# Fitting an antibody Fv to a bacterial single-stranded DNA-binding protein

The target is a single-stranded DNA-binding protein from Bacteroidales, or possibly one domain of it.

Target sequence: MKNSFEINGFVAATAEVRTFTNSSLAKFSIAVSREENIGDSASRVSALIGCEMWRKNGESDSFNLLVKGAHLQVSGYFQPQTWTDKNGVKHNRVVLVATEVVEIPKKEDTAKAG

The binder is an antibody Fv, and it begins without a reliably modelled position on the target.

Starting sequences: VH: EVQLQQSGAELVKPGASVKLSCTASGFSITGVMMHWVKQRPEQGLEWIGRIVPKFGYTKYDPKFQGKATITADTSSNTAYLQLSSLTSEDTAVYYCARGYNFNYWGQGTTLTVSS VL: DIVLTQSQKFMSTSVGDRVSVTCKASQNVDAYLAWYQQKPGQSPKALIYSATSRHSGVPDRFTGSGSGTDFTLTISNVQSEDLAEYFCQQSDSLPYTFGGGTKLEIK

The predicted pose of the binder on its target:
């Protein structure tokens, strides 16, 4: 069963990193936008998409890419996260787990030719 | 752990071409941009250009268009700078650097163009 | 091309002092300004990115400030190992450009 995503966007804030015994987790958000038709007009719809990335300690150099304003292509898979609250109500959310991040050029690099 | 290892010093004649290399260890170049920078004592640091190795996208400073060609071989985790039609003005130290923010630099390669 | 001017080519200071290295851009570069340290005989080392953000492993005594056109690298409690040349660099527009450098001498 295919379960994958690939998105381009900007890192909204520098990643929050938590280190465990053998691995580290980086949490970050990617600002993405898309042109959509709403009624008779097109408009730009934007959202912050939460991502998590896991790396073994000593192999976490890619976390250095997760800085505010970085323009990245992020790929990975969707992970359901489920829990039951204090009242016994079950909750479910979907987190994008990044397996690869790649720096891509900013659009403005092409607009300000020197 | 992260390291950029550049090829050794070069002594070449005017009119020739040279290809300098920059091999990465501790990370994959497919995840980052790779830059080349020229340094001469009187002219300081000059950005030559960059490549996005995963996609093969290149950009150059116009001053180096036609002089420099940047390539990468992702299977060997190596970026290259080829300089053509060498003149004494090409005598410099050449650095590779990684990432949008140039967070790691190679040790530099000294190129001397002399007849 | 965006010209970055570091008006002081040489600065002299003593251990424990506070010094400021300035960089002025010929046009607005927002916060796309970085600082590098180059010690004699070595390659450049990244200190600051995005005008104010310190790279991992860089001591707290290095502080970047400014935005737009006027930027400052401040070194507090200067140490003898801070003997180096310091360069600013902009990444707002291609081609990326560097300042002319400021050589810091420690008395």
């Amino acid at each position: 069963m295919k379960n994958s995503f690939e998105i381009n966007g900007f890192v909204a804030a520098t990643a929050e990193v938590r280190t465990f015994t053998n691995s580290s987790l980086a949490k970050f958000s990617i600002a993405v936008s898309r042109e959509e038709n709403i009624g008779d007009s097109a408009s730009r719809v934007s959202a912050l998409i939460g991502c998590e990335m896991w790396r073994k300690n000593g192999e976490s150099d890619s976390f250095n890419l997760l800085v505010k304003g970085a323009h990245l292509q992020v790929s990975g898979y969707f992970q359901p996260q489920t829990w039951t609250d204090k009242n016994g109500v079950k909750h479910n959310r979907v987190v994008l787990v990044a397996t690869e991040v790649v720096e891509i050029p900013k659009k403005e690099d092409t607009a300000k030719a020197g | 752990e992260v390291q950029l290892q550049q090829s050794g010093a070069e002594l070449v004649k005017p009119g020739a071409s040279v290809k300098l290399s920059c091999t990465a260890s501790g990370f994959s170049i497919t995840g980052v941009m790779m830059h080349w920078v020229k340094q001469r004592p009187e002219q300081g640091l000059e950005w030559i250009g960059r490549i996005v190795p995963k996609f093969g996208y290149t950009k150059y400073d116009p001053k180096f268009q036609g002089k420099a060609t940047i390539t990468a071989d992702t299977s060997s985790n190596t970026a290259y700078l080829q300089l053509s039609s060498l003149t004494s003005e090409d005598t410099a130290v050449y650095y590779c650097a990684r990432g949008y923010n140039f967070n790691y630099w190679g040790q530099g390669t000294t190129l001397t163009v002399s007849s | 091309d965006i010209v970055l001017t570091q008006s002081q080519k040489f600065m002299s200071t003593s251990v424990g002092d506070r010094v400021s290295v300035t960089c002025k851009a010929s046009q607005n570069v927002d916060a796309y300004l970085a600082w590098y340290q180059q010690k004699p005989g070595q390659s450049p080392k990244a200190l600051i990115y995005s005008a104010t953000s310190r790279h991992s492993g860089v001591p707290d005594r290095f502080t970047g400030s400014g935005s737009g056109t006027d930027f400052t690298l401040t070194i507090s409690n200067v140490q003898s190992e801070d003997l180096a040349e310091y360069f600013c660099q902009q990444s707002d527009s291609l081609p990326y450009t560097f300042g002319g450098g400021t050589k810091l001498e420690i008395k």

Residues are numbered sequentially along each chain, not by an antibody convention. Binder residues are marked VH or VL, and unmarked residues are the target's. All structures and binding effects here are computed, not measured.

The site combines a helical patch (Asp61, Ser62, Asn64, Leu65) and nearby Val67 with a strand running from Glu100 to Glu103. The strand leads through a loop (Ile104, Pro105, Lys106) toward Asp109. Each step modifies the running best and is compared with it.

## Step 1. VH M33L

Leucine replaces VH Met33 in CDR-H1, whose contacts are unknown while the Fv lacks a dependable pose. Predicted binding is reduced. The variant is no easier to place, so contacts offer no explanation.

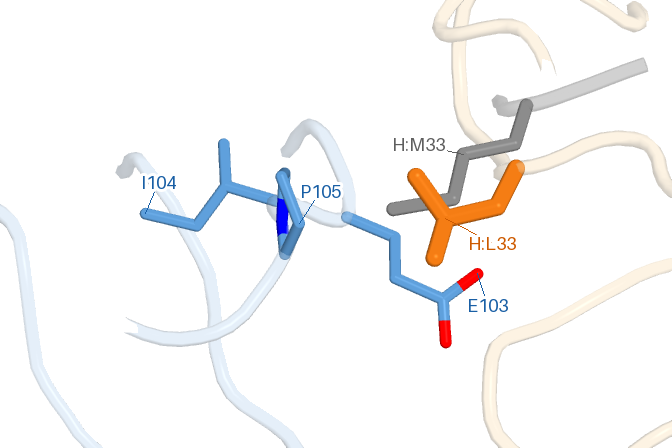
VH M33L near Glu103, Ile104 and Pro105, with the old side chain gray, the new one orange and target residues blue. Throughout, dashed lines are the polar contacts of just the one model drawn; a bond that most other predictions lack is treated as absent in the text.

## Step 2. VH F55S

VH Phe55 in CDR-H2, also without assignable partners, becomes a small polar serine. The calculation disfavors the replacement. The pose remains uncertain, and the cost cannot be traced to any interaction.

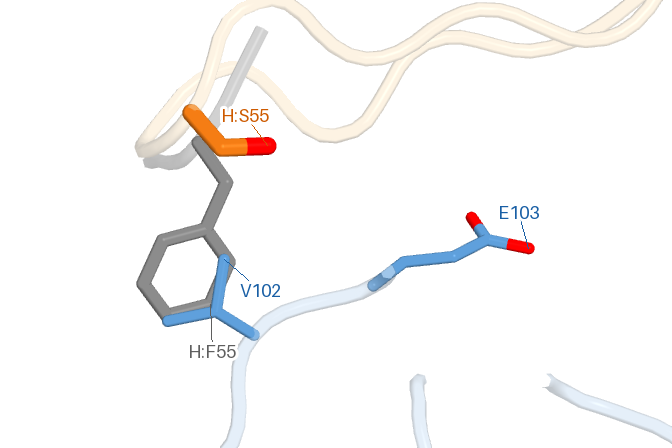
VH F55S near Val102 and Glu103, with the old binder laid onto the new pose.

## Step 3. VH R98E, G99D, Y104H and VL Y49D

Three CDR-H3 replacements accompany one in the VL framework, all at positions with no established contacts. Together they are predicted to impair binding. The set adds considerable negative charge, which may suit an acidic site poorly, but no trustworthy pose supports that inference.

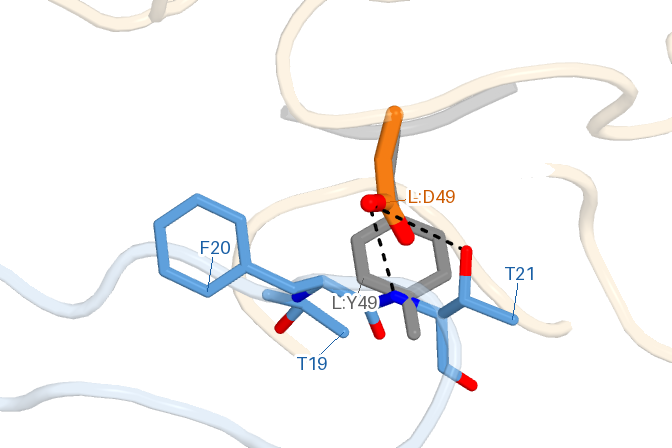
VL Y49D near Thr19, Phe20 and Thr21, with the old binder laid onto the new pose.

## Step 4. VL S91E

Glutamate replaces VL Ser91, a CDR-L3 residue with no defined partner. This variant is disfavored by the calculation. It too fails to settle on the target, leaving the cause open.

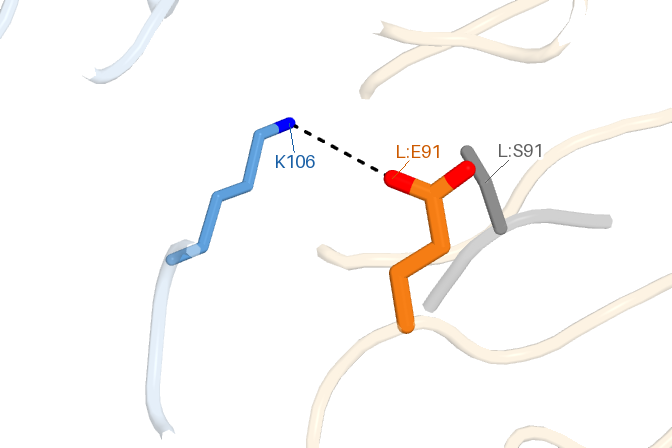
VL S91E beside Lys106.

## Step 5. VH G31Q

VH Gly31 in CDR-H1, likewise without known contacts, becomes glutamine. Predicted binding is improved, and the variant becomes the running best.

A credible pose now appears, with a main-chain hydrogen bond between VH Gln31 and Glu103. Because that bond does not use the side chain, the benefit may come from replacing a flexible glycine and steadying the loop against the target strand.

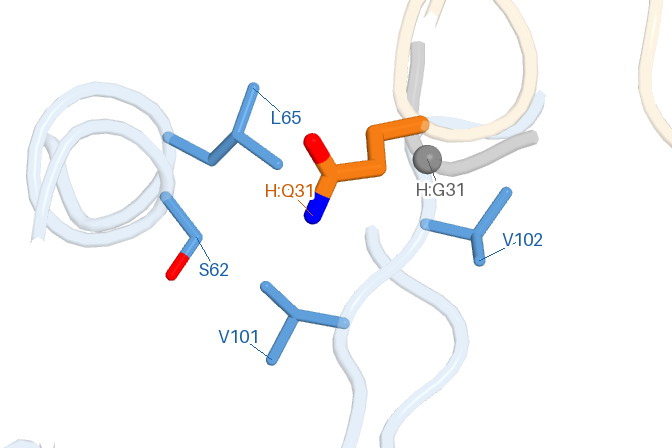
VH G31Q among Ser62, Leu65, Val101 and Val102.

## Step 6. VH V32Y

The neighboring VH Val32, which rests against Glu103, becomes tyrosine. The modelled interface improves, and the replacement is carried forward.

VH Tyr32 hydrogen-bonds to Asp61, including its backbone, and lies against Leu65, while VL Tyr49 loses contact with Val67. Tyrosine probably suits this helical patch because it offers both a ring for the leucine and a hydroxyl at a reach that valine lacks.

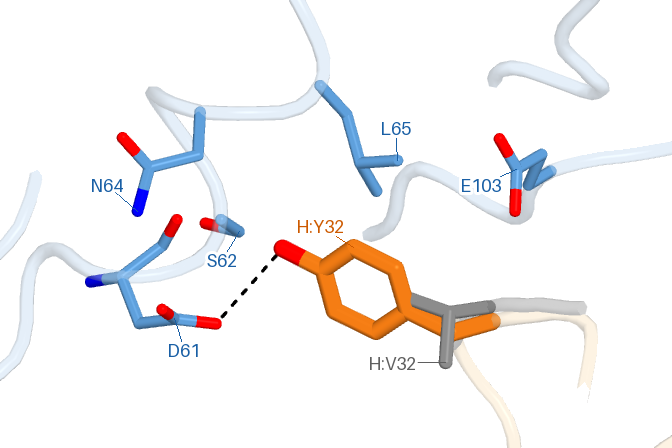
VH V32Y among Asp61, Ser62, Asn64, Leu65 and Glu103.

## Step 7. VL Y32D

In CDR-L1, VL Tyr32 leans on Lys106 and is replaced by aspartate. Predicted binding is essentially unchanged, so the running best keeps tyrosine.

The aspartate finds no lasting partner, despite its charge being opposite to the lysine's. The ring's contact appears dispensable.

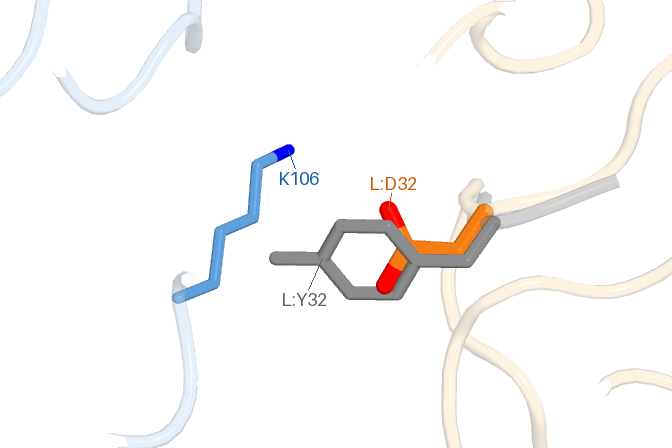
VL Y32D beside Lys106.

## Step 8. VH K59Y

Tyrosine replaces VH Lys59 in CDR-H2, which lies against Asp109 and forms a salt bridge with it. The calculation rates the variant about the same, and lysine stays.

The tyrosine makes no steady contact. The lost ion pair seems to contribute little, as is common for salt bridges exposed to water.

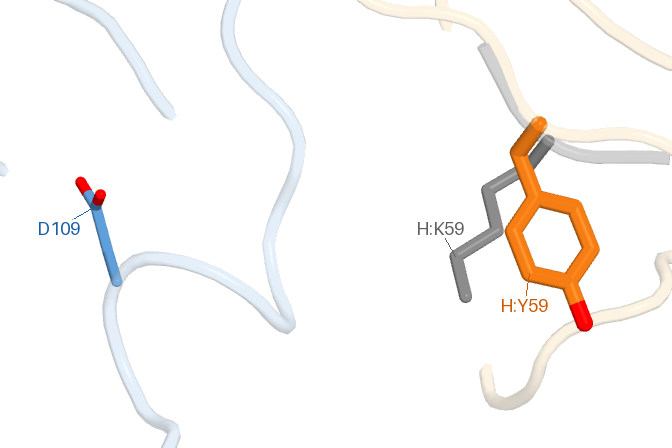
VH K59Y beside Asp109.

## Step 9. VH Y32V, T58A, G99I and VL Y32F

This step reverts VH Tyr32, the partner of Asp61 and Leu65. It also replaces VH Thr58, which touches Ala113, VH Gly99, which grazes Glu103, and VL Tyr32 at Lys106. Predicted binding is sharply reduced.

The Fv no longer has a reliable pose. Undoing step 6 probably contributes, and isoleucine may crowd CDR-H3, but the individual effects cannot be separated.

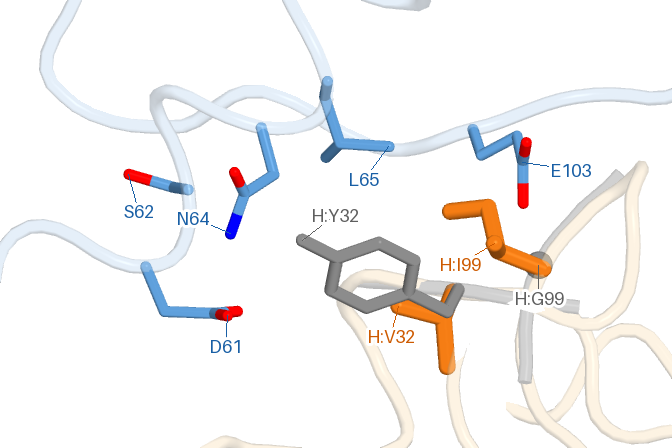
VH Y32V and G99I near Asp61, Leu65 and Glu103, with the variant laid onto the earlier design's pose.

## Step 10. VH T30S, R50K, G56L and VL Y32H

VH Thr30 brushes Glu100 and Val102, VH Arg50 rests on Pro105, VH Gly56 shares a backbone hydrogen bond with Ala113, and VL Tyr32 touches Lys106. With all four replaced, the modelled interface deteriorates.

VH Ser30 just reaches Val102, VH Lys50 pairs with Asp109, and VH Leu56 and VL His32 hold no steady contact. VH Arg50's packing on Pro105 is gone, as is that of VH Met33. Gains elsewhere, including VH Phe55 on Val102 and VH Tyr57 on Pro105, apparently fail to compensate, though no single replacement can be blamed.

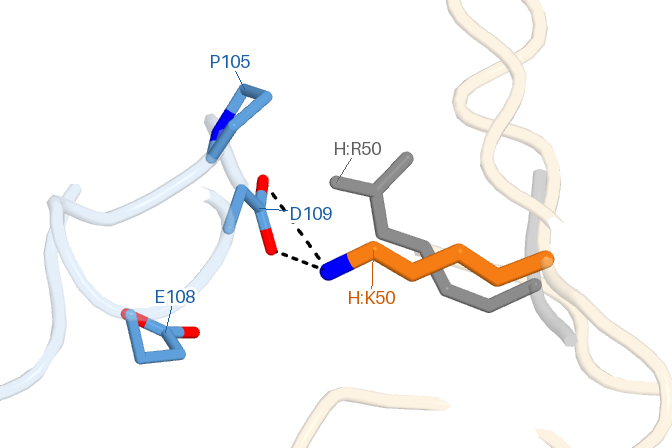
VH R50K near Pro105, Glu108 and Asp109.

## Step 11. VH G26A, F27Y, K59P and R98Y

VH Gly26 and Phe27 lightly touch Asp61, while VH Lys59 and Arg98 form salt bridges with Asp109 and Asp61, respectively. Replacing them together is predicted to impair binding severely.

No dependable pose survives. Since step 8 gave up the Asp109 bridge at little cost, the Asp61 bridge is the stronger suspect, although proline could also distort CDR-H2.

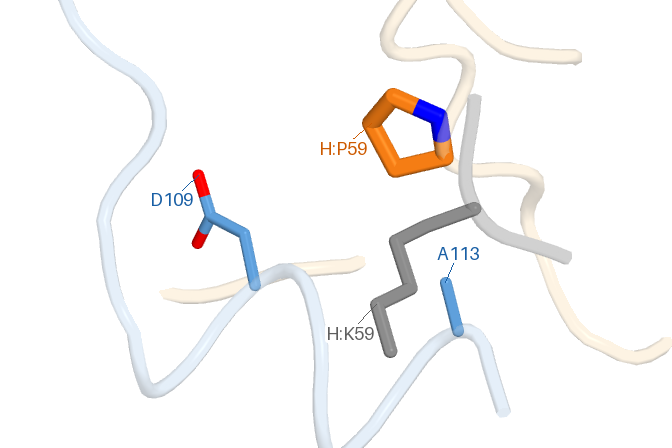
VH K59P near Asp109 and Ala113.

## Step 12. VH Y100N

Asparagine replaces VH Tyr100 in CDR-H3, which packs against Lys106 and hydrogen-bonds to Glu103 through its own backbone. The calculation disfavors the change.

The backbone bond persists, but the packing disappears. VL Tyr32 also loses Lys106, and the salt bridge from VH Lys54 to Glu100 breaks. A broad ring probably supports the lysine's hydrocarbon stem, and the surrounding fit, in a way a short amide cannot.

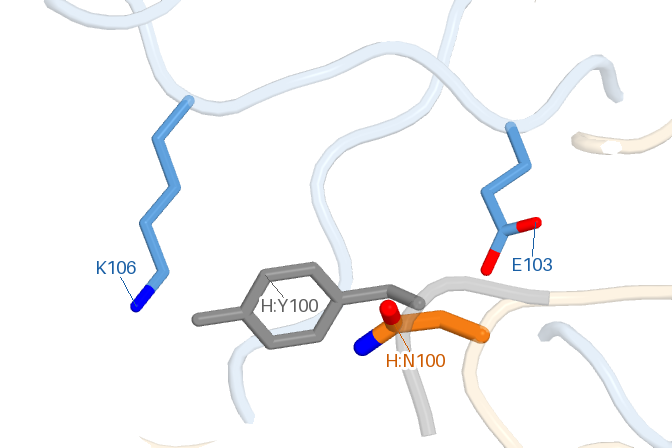
VH Y100N with Glu103 and Lys106.

## Step 13. VH Q31V, Y32D, R50L and Y100T

These replacements affect VH Gln31 at Glu103, VH Tyr32 at Asp61 and Leu65, VH Arg50 at Pro105, and VH Tyr100 at Glu103 and Lys106. The modelled interface deteriorates greatly.

The Fv can no longer be placed with confidence. Removing both rings and bringing an acid toward Asp61 are plausible causes, but neither is isolated here.

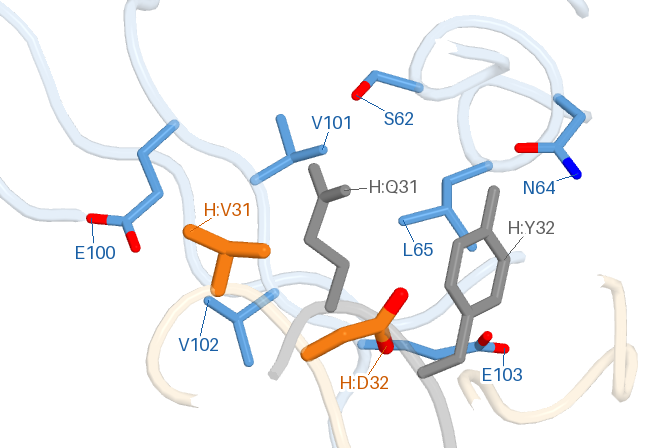
VH Y32D and Q31V near Ser62, Asn64, Leu65 and the strand from Glu100 to Glu103.

## Step 14. VH Y57K, Y100F, N101R and N103D

VH Tyr57 touches Thr110, and VH Tyr100 engages Glu103 and Lys106, whereas VH Asn101 and Asn103 in CDR-H3 have no steady partners. The combined replacements are predicted to improve binding, and all four enter the running best.

VH Phe100 preserves the tyrosine's contacts, suggesting that the hydroxyl is unnecessary. VH Arg101 hydrogen-bonds to the Asn64 backbone and lies against Val67. VH Asp103 only grazes Asn64, and VH Lys57 has no lasting contact. In CDR-L3, the VL Ser91 backbone now bonds to Lys106, VL Leu94 meets Asp109, and VL Tyr96 hydrogen-bonds to it. Arginine's reach is an attractive explanation, but the credit belongs to the set.

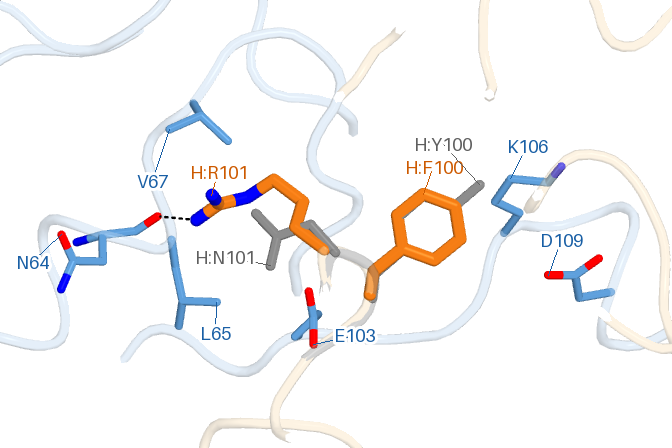
VH Y100F and N101R among Asn64, Leu65, Val67, Glu103, Lys106 and Asp109.

## Step 15. VH R98Y

Tyrosine replaces VH Arg98, the salt-bridge partner of Asp61, this time with no accompanying change. Predicted binding is greatly reduced.

The pose becomes unreliable. A neutral ring cannot reproduce the ion pair, which appears to anchor CDR-H3 to the helical patch. The same replacement may account for much of the loss in step 11.

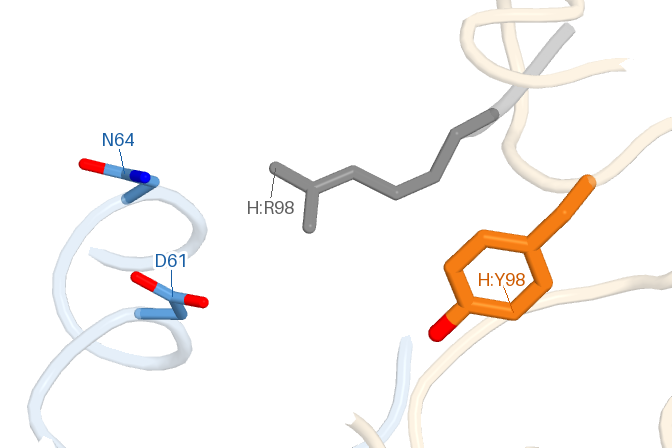
VH R98Y near Asp61 and Asn64.

## Step 16. VH R98K

The same arginine, paired with Asp61, now becomes lysine, which keeps the positive charge. The variant is disfavored by the calculation, though less heavily than tyrosine.

A pose remains, but VH Lys98 scarcely reaches Asp61. VH Gln31 gains a bond to the Val101 backbone, and VL Ser91 loses its bond to Lys106. Charge alone seems insufficient, and arginine's longer reach and forked guanidinium group probably matter.

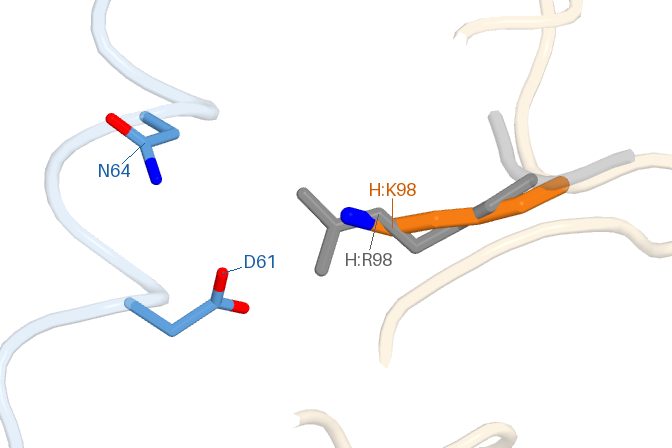
VH R98K near Asp61 and Asn64.

## Step 17. VL L94A

VL Leu94 in CDR-L3, which rests against Asp109, is shortened to alanine. Predicted binding is about the same, and the running best retains leucine.

Both that contact and the bond from VL Ser91 to Lys106 disappear, suggesting that neither bears much load.

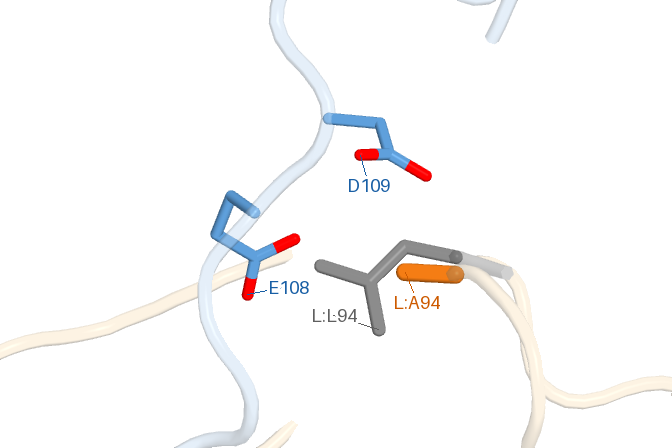
VL L94A near Glu108 and Asp109.

## Step 18. VH G99L

Leucine replaces VH Gly99, which makes only glancing contact with Glu103. The modelled interface deteriorates, and glycine stays.

VH Leu99 packs against Glu103, but VH Phe100 shifts from Lys106 to Val67, and VL Leu94 and Tyr96 lose Asp109. New bonds from VH Gln31 to the Val101 backbone and from VH Arg50 to Glu108 do not offset this. The added bulk probably displaces CDR-H3, in keeping with the predicted losses for the sets containing aspartate or isoleucine here.

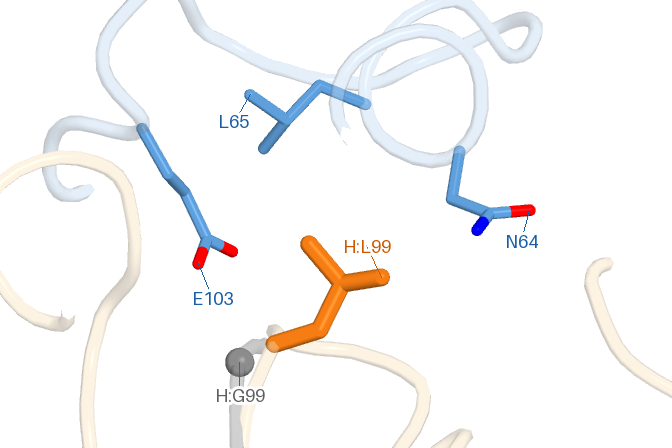
VH G99L among Asn64, Leu65 and Glu103.

## What the target asks of a binder

The best design overall comes from step 14 and carries VH G31Q, V32Y, Y57K, Y100F, N101R and N103D. Its predicted binding is far better than that of the starting Fv, although the modelled interface is only moderately certain.

Final sequences: VH: EVQLQQSGAELVKPGASVKLSCTASGFSITQYMMHWVKQRPEQGLEWIGRIVPKFGKTKYDPKFQGKATITADTSSNTAYLQLSSLTSEDTAVYYCARGFRFDYWGQGTTLTVSS VL: DIVLTQSQKFMSTSVGDRVSVTCKASQNVDAYLAWYQQKPGQSPKALIYSATSRHSGVPDRFTGSGSGTDFTLTISNVQSEDLAEYFCQQSDSLPYTFGGGTKLEIK

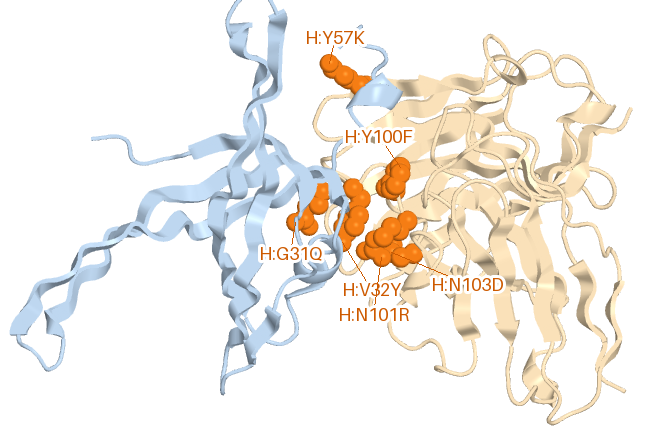
The final complex, with the target pale blue, the binder pale orange and side chains that differ from the start as orange spheres.

At the helical patch, the predictions favor arginine at VH 98 to pair with Asp61, and tyrosine at VH 32 to bond to Asp61 while covering Leu65. VH Arg101 extends the contact to Asn64 and Val67, though its separate value is untested.

Along the strand and loop, they favor glutamine over glycine at VH 31, an aromatic ring at VH 100 against Lys106, and glycine at VH 99. The backbones of VH Gln31, Met33 and Phe100 all hydrogen-bond to Glu103. VH Met33, Arg50 and Val52 surround Pro105, and VH Lys54 pairs with Glu100 while resting on Val102.

The contacts of VH 59, VL 32 and VL 94 appear more forgiving. The calculations argue against exchanging VH Arg98 even for lysine, removing the rings at VH 32 or VH 100, or adding bulk at VH 99 to gain a contact at its neighbors' expense.